# Side-chain substitutions in a minibinder against an MmcQ/YjbR family protein

The target is a DNA-binding protein of the MmcQ/YjbR family from Actinomycetes.

Target sequence: MASEDDVRRAALELPATTEKPSYGTPGFRVKDKLFARIKDKDTLVVWCADESEKQALIAADPDRYFTTPHYDGYPSVLVRLSTLDNTTLTDLLLEAWRVRAPSKLVAEFDAT

Starting minibinder: MEIEELLKKDPSKMSADELENLAVALQEGFASAGIDDESFMERQRRVFRGMKNMPKEFQIVVLRRIIRRMKRVIARHEREQRRRQ

Co-folded model of the target and the binder:
């Protein structure tokens, strides 16, 4: 089960990533673009490439991924932290970071 | 099929039958990568089962993410093996 501190540690290890409050809770930004935020003790919000990716994730693993009416129309998906180990958490944050990071930074990261 | 060749596949260029074969090969690839975390493996099995009933465009999205994840799993194992030497 991943914690808020686990999220913070994993997100801040990503290139050019900083933490700023977003909607009153911790948010994580790459070059000042939000890619993830902690909604509450069990809920992480991560950005997807588009609505299709959001729906694909929910369909593939509905115990882990979900949405609410508030998030309709936004390319972000809610994730139950209780379903995550630290390896999976790190992979999820990296995928969201890839969505929001400048393409040059993503290319540099992929080259390593 | 070798893991290296498997990881080079582009799901967006595949037919429905090819996507199904890729999914099977990737699932076998996780098993052969030596992952001994049963919780992780059970979750991956659920993802593969759920994917079978998705439209093709959703399967492409999921498989691309799985390929990227497998690359990271392999890289982590290689780093850990080097650290033991």

None of these binders has been made or assayed, and all structures and effects on binding are computed predictions.

## Trial 1: Met54 to Val

Met54, in a binder loop, rests against the target's Ala59 and Ala60. Replacing it with valine is expected to enhance affinity, and this variant becomes the current lead.

Valine touches the same alanines, and a compact nonpolar group may suit their small methyl groups better than a long, flexible one. The binder also shifts, taking its Asp37 away from the like-charged target Asp85, so the benefit may not be purely local.

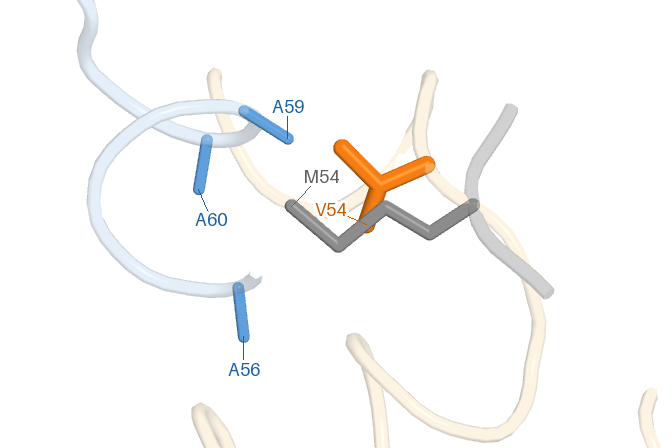
Met54 to Val, with the old side chain in gray, the new one in orange, and target Ala56, Ala59 and Ala60 in blue. In every panel, a dashed line is a polar contact in that particular model; the text counts only contacts that most of the models share.

## Trial 2: Val54 to Gly

The binder's new Val54, which covers target Ala59 and Ala60, is changed to glycine. The substitution is predicted to weaken binding greatly, and valine stays.

No reliable bound arrangement emerges. Glycine removes the side chain and probably loosens the loop, suggesting that this position benefits from compactness only while some nonpolar surface remains.

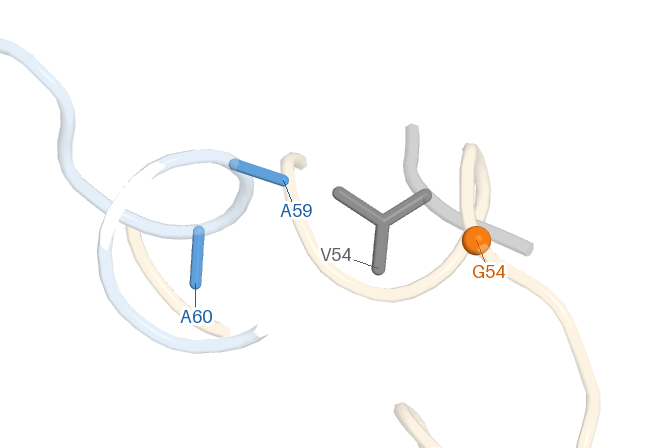
Val54 to Gly, beside target Ala59 and Ala60.

## Trial 3: Phe58 to Glu

Phe58, in the binder's fourth helix, lies across target Gln55, Ala56 and Ala59. Glutamate here is expected to reduce affinity sharply and is not carried forward.

The variant cannot be placed on the target with confidence. One plausible cost is that a carboxylate gives up water poorly beside alanines, which cannot offset its charge.

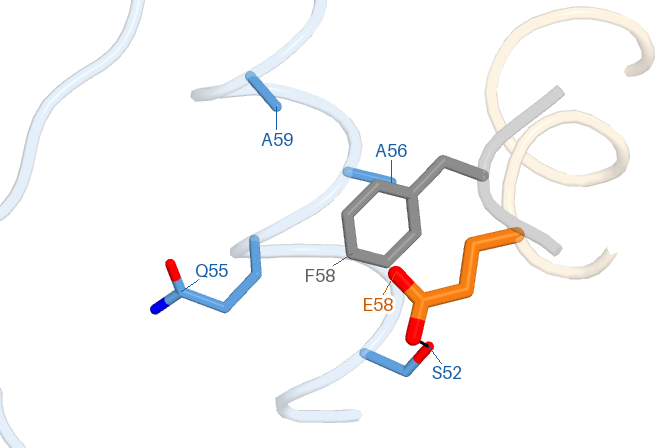
Phe58 to Glu, with target Ser52, Gln55, Ala56 and Ala59.

## Trial 4: Arg43 to Tyr

In the binder's third helix, Arg43 forms a salt bridge with target Asp85 and touches Thr87. Tyrosine in its place is predicted to strengthen binding greatly, and it joins Val54 in the current lead.

The ring settles against target Thr88, while binder Ser39 gains hydrogen bonds to target Asp85 and Thr88 and contact with Thr87. A closer fit along this polar stretch seems to outweigh the loss of the salt bridge and the departure of binder Phe58 from target Gln55, Ala56 and Ala59.

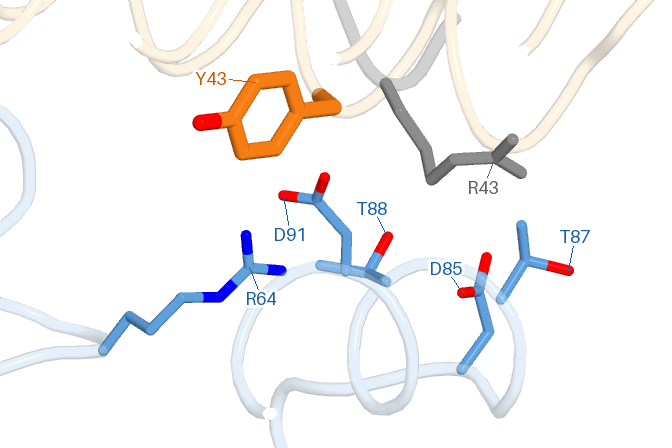
Arg43 to Tyr, among target Arg64, Asp85, Thr87, Thr88 and Asp91.

## Trial 5: Arg69 to Asp

Arg69, on the binder's fourth helix, hydrogen-bonds to target Thr88 and lies against it and Asp91. A change to aspartate is expected to reduce affinity severely, so arginine is retained.

The geometry of the new complex is uncertain. Aspartate is probably too short to reach the threonine, and it would bring negative charge toward the target's Asp91.

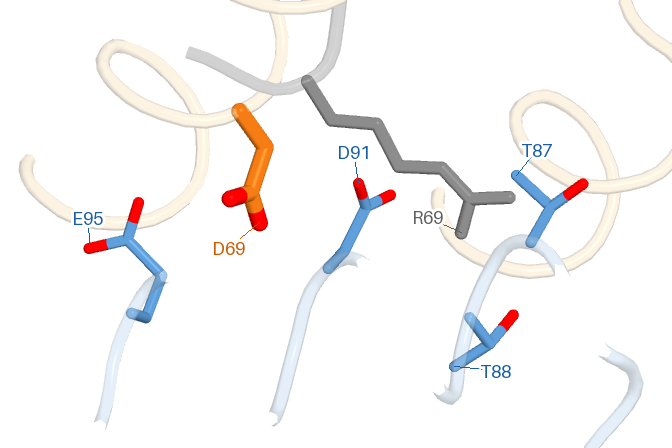
Arg69 to Asp, with target Thr87, Thr88, Asp91 and Glu95.

## Trial 6: Arg46 to His

Arg46, in the binder's third helix, makes a salt bridge with target Asp61 and touches the like-charged Arg64. With histidine here, binding is predicted to weaken greatly, and the current lead stands.

The prediction settles on no dependable placement. Being shorter and mostly uncharged, histidine likely forfeits the salt bridge, which appears to matter more than any relief from the neighboring positive charge.

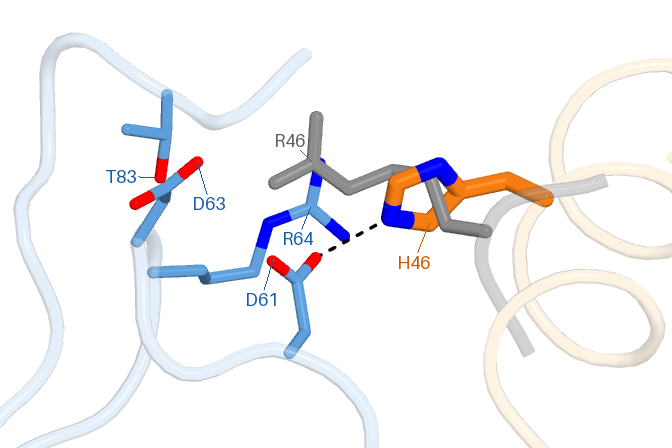
Arg46 to His, near target Asp61, Asp63 and Arg64.

## Trial 7: Arg65 to Pro

From the binder's fourth helix, Arg65 forms a salt bridge with target Glu53 and leans on Leu57 and Glu95. Proline is expected to reduce affinity by a wide margin and is set aside.

There is no trustworthy structure to inspect. Proline removes the charge and also lacks the backbone amide hydrogen that a helix uses, so either effect could be responsible.

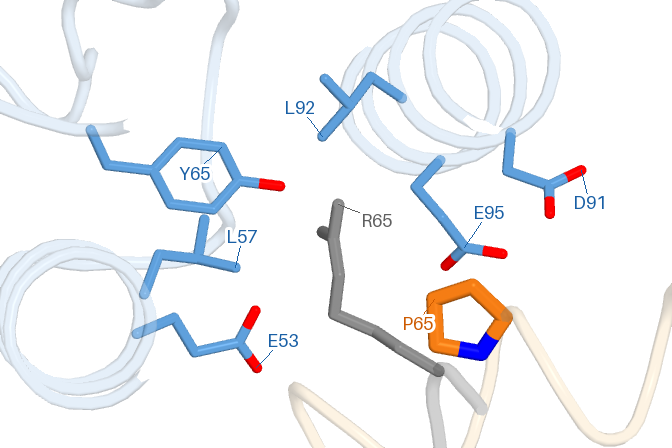
Arg65 to Pro, with target residues including Glu53, Leu57 and Glu95.

## Trial 8: Arg69 to Lys

Binder Arg69, with its hydrogen bond to target Thr88 and its contact with Asp91, now becomes lysine. This is predicted to weaken binding greatly, and arginine remains.

Lysine still meets target Asp91 but no longer reaches Thr88. Binder Ser39 also loses its hydrogen bond to that threonine, although binder Tyr43 gains one to the aspartate. Positive charge alone appears insufficient: the lysine and aspartate results both point to the reach and hydrogen bonding of arginine's guanidinium group.

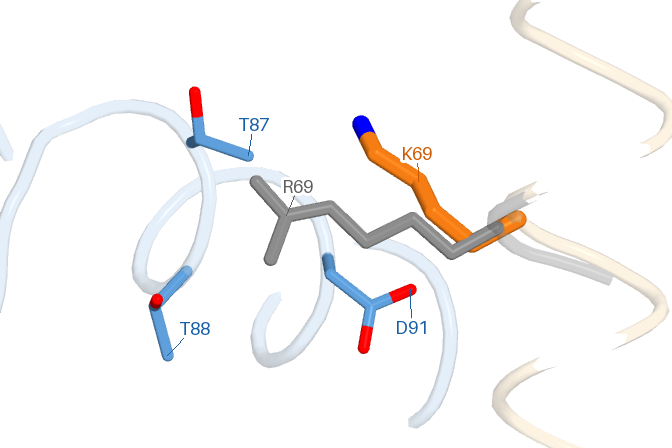
Arg69 to Lys, beside target Thr87, Thr88 and Asp91.

## Trial 9: Phe58 to Glu

In the current lead, binder Phe58 touches target Ser52, and glutamate is tried in this altered setting. It is expected to reduce affinity, though less severely than in trial 3, and phenylalanine is kept.

Glutamate forms a hydrogen bond with the same serine. A polar partner may soften the penalty, but the predictions prefer the aromatic ring in both backgrounds.

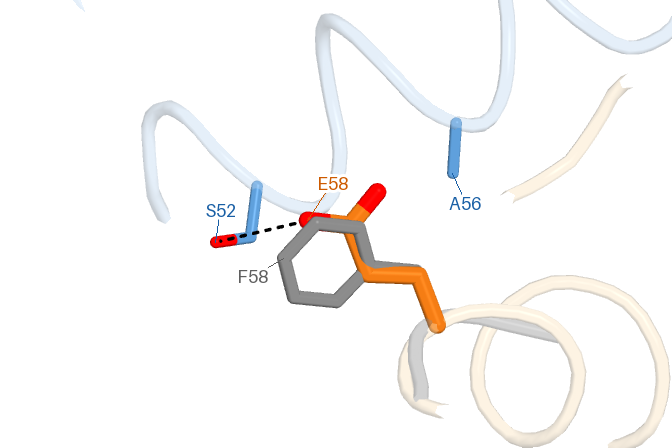
Phe58 to Glu, with target Ser52 and Ala56.

## Trial 10: Asn53 to Ile

Asn53, at the end of the binder's third helix, only grazes target Ala59. Substituting isoleucine is predicted to weaken binding sharply, leaving the current lead unchanged.

Isoleucine makes equally faint contact. Nearby, binder Val54 leaves target Ala56, and binder Phe58 trades target Ser52 for Gln55, Ala56 and Ala59. Binder Ser39 also loses its hydrogen bond to target Thr88. These mixed changes do not clearly explain so large an effect.

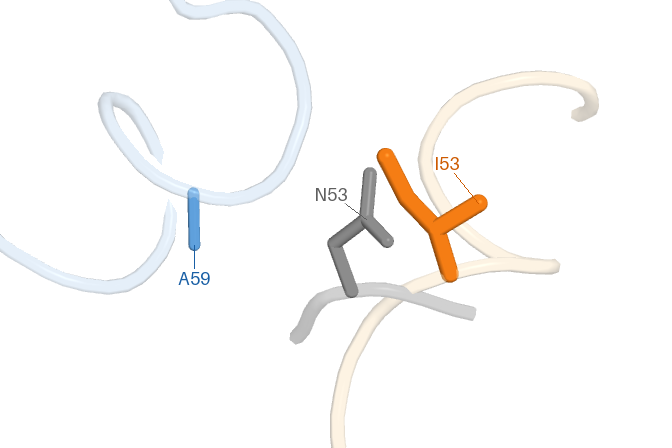
Asn53 to Ile, near target Ala59.

## Trial 11: Arg65 to Met

Methionine replaces binder Arg65, which pairs with target Glu53 and lies along Leu57 and Glu95. A large reduction in affinity is expected, and the substitution is dropped.

How this variant would sit on the target is unresolved. Methionine is long and well suited to a helix, so the result suggests that nonpolar bulk cannot stand in for positive charge between these glutamates.

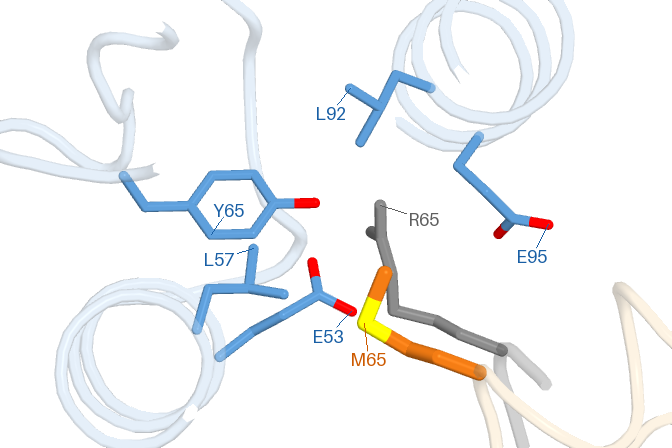
Arg65 to Met, among target Glu53, Leu57, Tyr65, Leu92 and Glu95.

## Trial 12: Val62 to Leu

Val62, in the binder's fourth helix, contacts target Ala56. Lengthening it to leucine is predicted to strengthen binding, and the current lead now carries Leu62 with Tyr43 and Val54.

Leucine keeps the alanine contact and extends to target Leu57, probably burying more nonpolar surface; it also favors helices more than valine does. Elsewhere, binder Tyr43 spreads onto target Thr87 and Asp91, and binder Ser39 exchanges its hydrogen bonds to target Asp85 and Thr88 for one to Thr87.

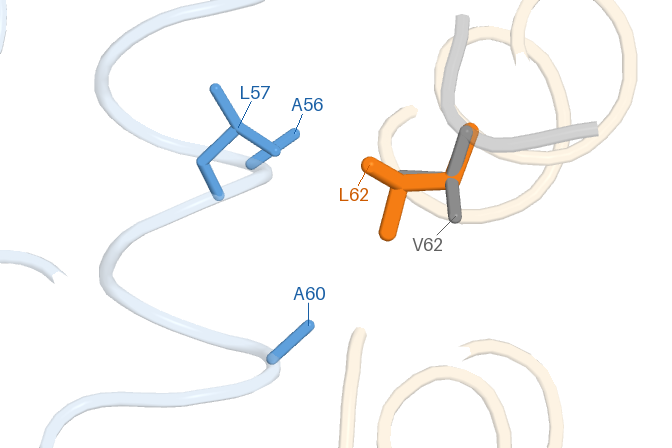
Val62 to Leu, with target Ala56, Leu57 and Ala60.

## Trial 13: Ser39 to Tyr

Ser39, in the binder's third helix, hydrogen-bonds to target Thr87. Tyrosine at this position is expected to reduce affinity greatly, so serine stays.

The ring rests on the threonine without a hydrogen bond, and binder Tyr43 loses contact with target Thr87 and Asp91. A second bulky ring may crowd the first. New salt bridges from binder Arg72 to target Asp91 and Glu95 apparently do not compensate.

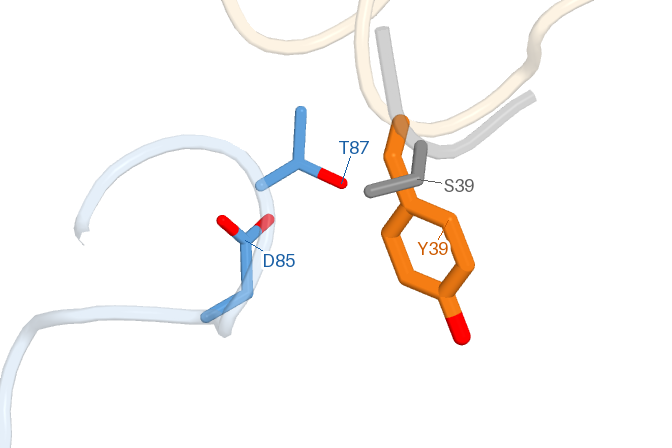
Ser39 to Tyr, beside target Asp85 and Thr87.

## Trial 14: Arg65 to Asp

Binder Arg65, salt-bridged to target Glu53 and touching Leu57 and Glu95, is changed to aspartate. Binding is predicted to weaken severely, and the current lead is retained.

Aspartate makes no lasting contact with the target, and the binder adopts a different placement. A short acidic side chain facing glutamates probably turns attraction into repulsion.

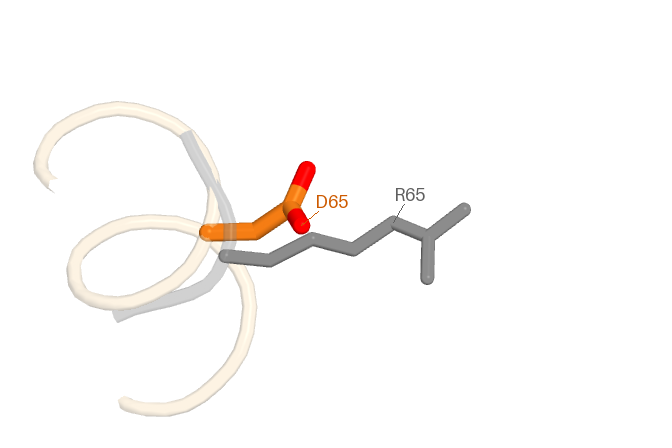
Arg65 to Asp, with the old binder laid onto the new placement and no target residue near enough to draw.

## Trial 15: Leu62 to Gln

The binder's Leu62 sits against target Ala56 and Leu57. Exchanging it for glutamine is expected to reduce affinity steeply, and leucine is kept.

No convincing binding arrangement is found. Glutamine is close to leucine in size, so the likely difficulty is its polar amide, which these nonpolar side chains cannot satisfy with hydrogen bonds.

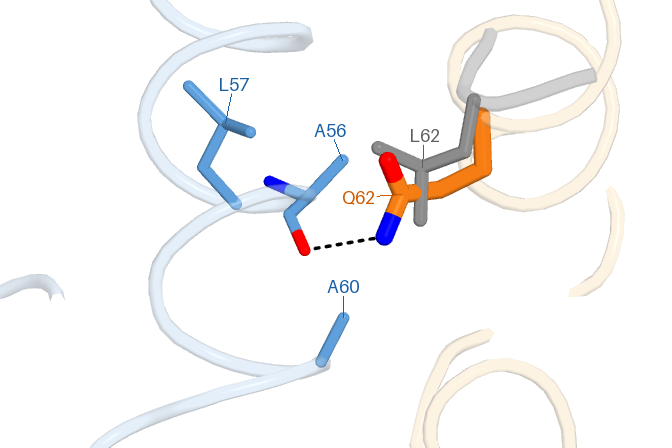
Leu62 to Gln, near target Ala56, Leu57 and Ala60.

## Trial 16: Leu62 to Pro

Proline takes the place of binder Leu62, opposite target Ala56 and Leu57. The substitution is predicted to weaken binding greatly and is not adopted.

Proline has no consistent partner on the target, and binder Phe58, a helical turn away, lifts off target Gln55, Ala56 and Ala59. Lost nonpolar contact and a distorted helix may both contribute.

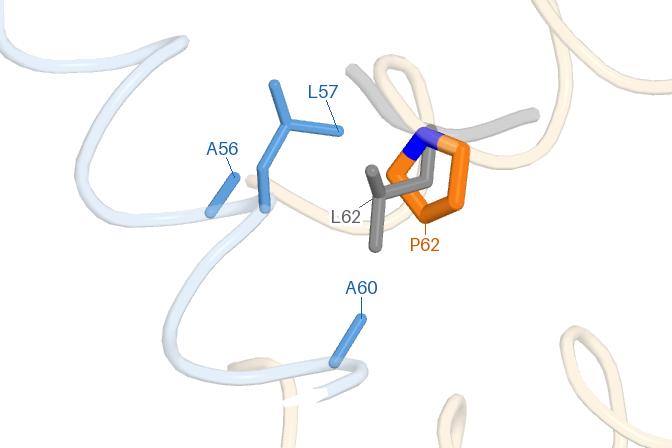
Leu62 to Pro, with target Ala56, Leu57 and Ala60.

## Trial 17: Arg65 to His

Histidine is tried at binder Arg65, the salt-bridge partner of target Glu53 and a neighbor of Leu57 and Glu95. It is expected to reduce affinity sharply, and arginine stays.

Histidine hydrogen-bonds to target Glu53 and touches Leu57, but it forms no salt bridge and misses Glu95. Binder Tyr43 also comes away from target Thr87 and Thr88. Together with proline, methionine and aspartate, this suggests a need for length and positive charge combined.

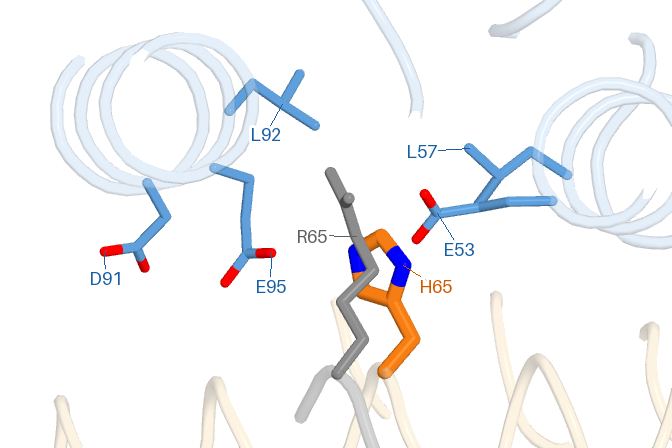
Arg65 to His, with target residues including Glu53, Leu57 and Glu95.

## Trial 18: Ser39 to Ala

Binder Ser39, hydrogen-bonded to target Thr87, becomes alanine. The change is predicted to weaken binding, and serine is retained.

Alanine merely brushes target Asp85 and Thr87, while binder Phe58 loses contact with target Gln55, Ala56 and Ala59. The penalty is smaller than with tyrosine, consistent with a site where the serine hydroxyl helps and bulk imposes a further cost.

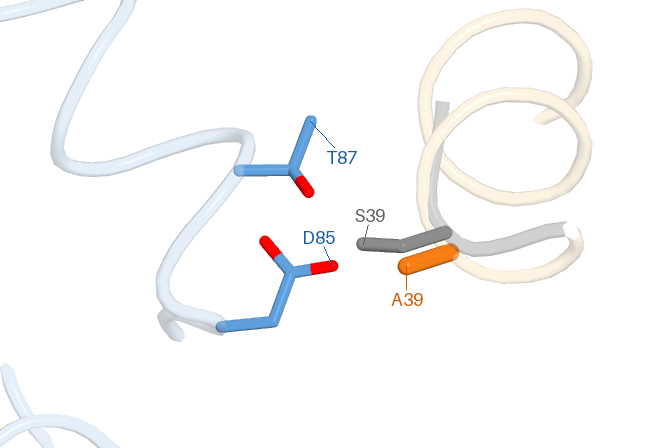
Ser39 to Ala, beside target Asp85 and Thr87.

## The final design: Arg43 to Tyr, Met54 to Val and Val62 to Leu

The best design overall is the one from trial 12. Its three substitutions together are expected to enhance affinity greatly over the starting minibinder, and its interface is predicted with confidence.

Final sequence: MEIEELLKKDPSKMSADELENLAVALQEGFASAGIDDESFMEYQRRVFRGMKNVPKEFQIVLLRRIIRRMKRVIARHEREQRRRQ

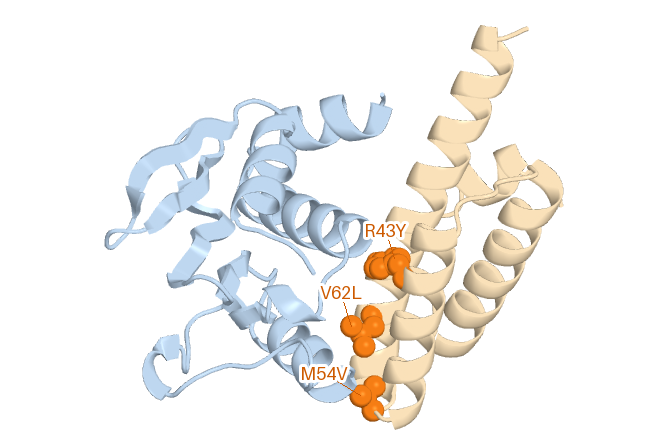
The final complex, with the target in pale blue, the binder in pale orange and the side chains that differ from the start as orange spheres.

## What this target wants from a binder

The predictions favor nonpolar side chains over the target's Ala56, Leu57, Ala59 and Ala60. On the binder, that means a compact valine at 54, an aromatic ring at 58 and a leucine at 62 long enough to reach target Leu57. Around target Thr87 and Thr88, they favor tyrosine at binder position 43 beside a small, hydrogen-bonding serine at 39.

The acidic surface is best met by arginine: binder Arg46 pairs with target Asp61, binder Arg65 with target Glu53, and binder Arg69 with target Asp91. Every replacement tried at these positions, even lysine at 69, is predicted to weaken binding greatly. Binder Val61, Arg68, Arg72 and Arg79 also touch the target, but their importance is untested.

The predictions argue against polar or acidic groups on the nonpolar patch, proline in the binder's fourth helix, glycine at its position 54, isoleucine at 53, a bulky ring at 39, and any shortening or neutralizing of the arginines at 46, 65 and 69.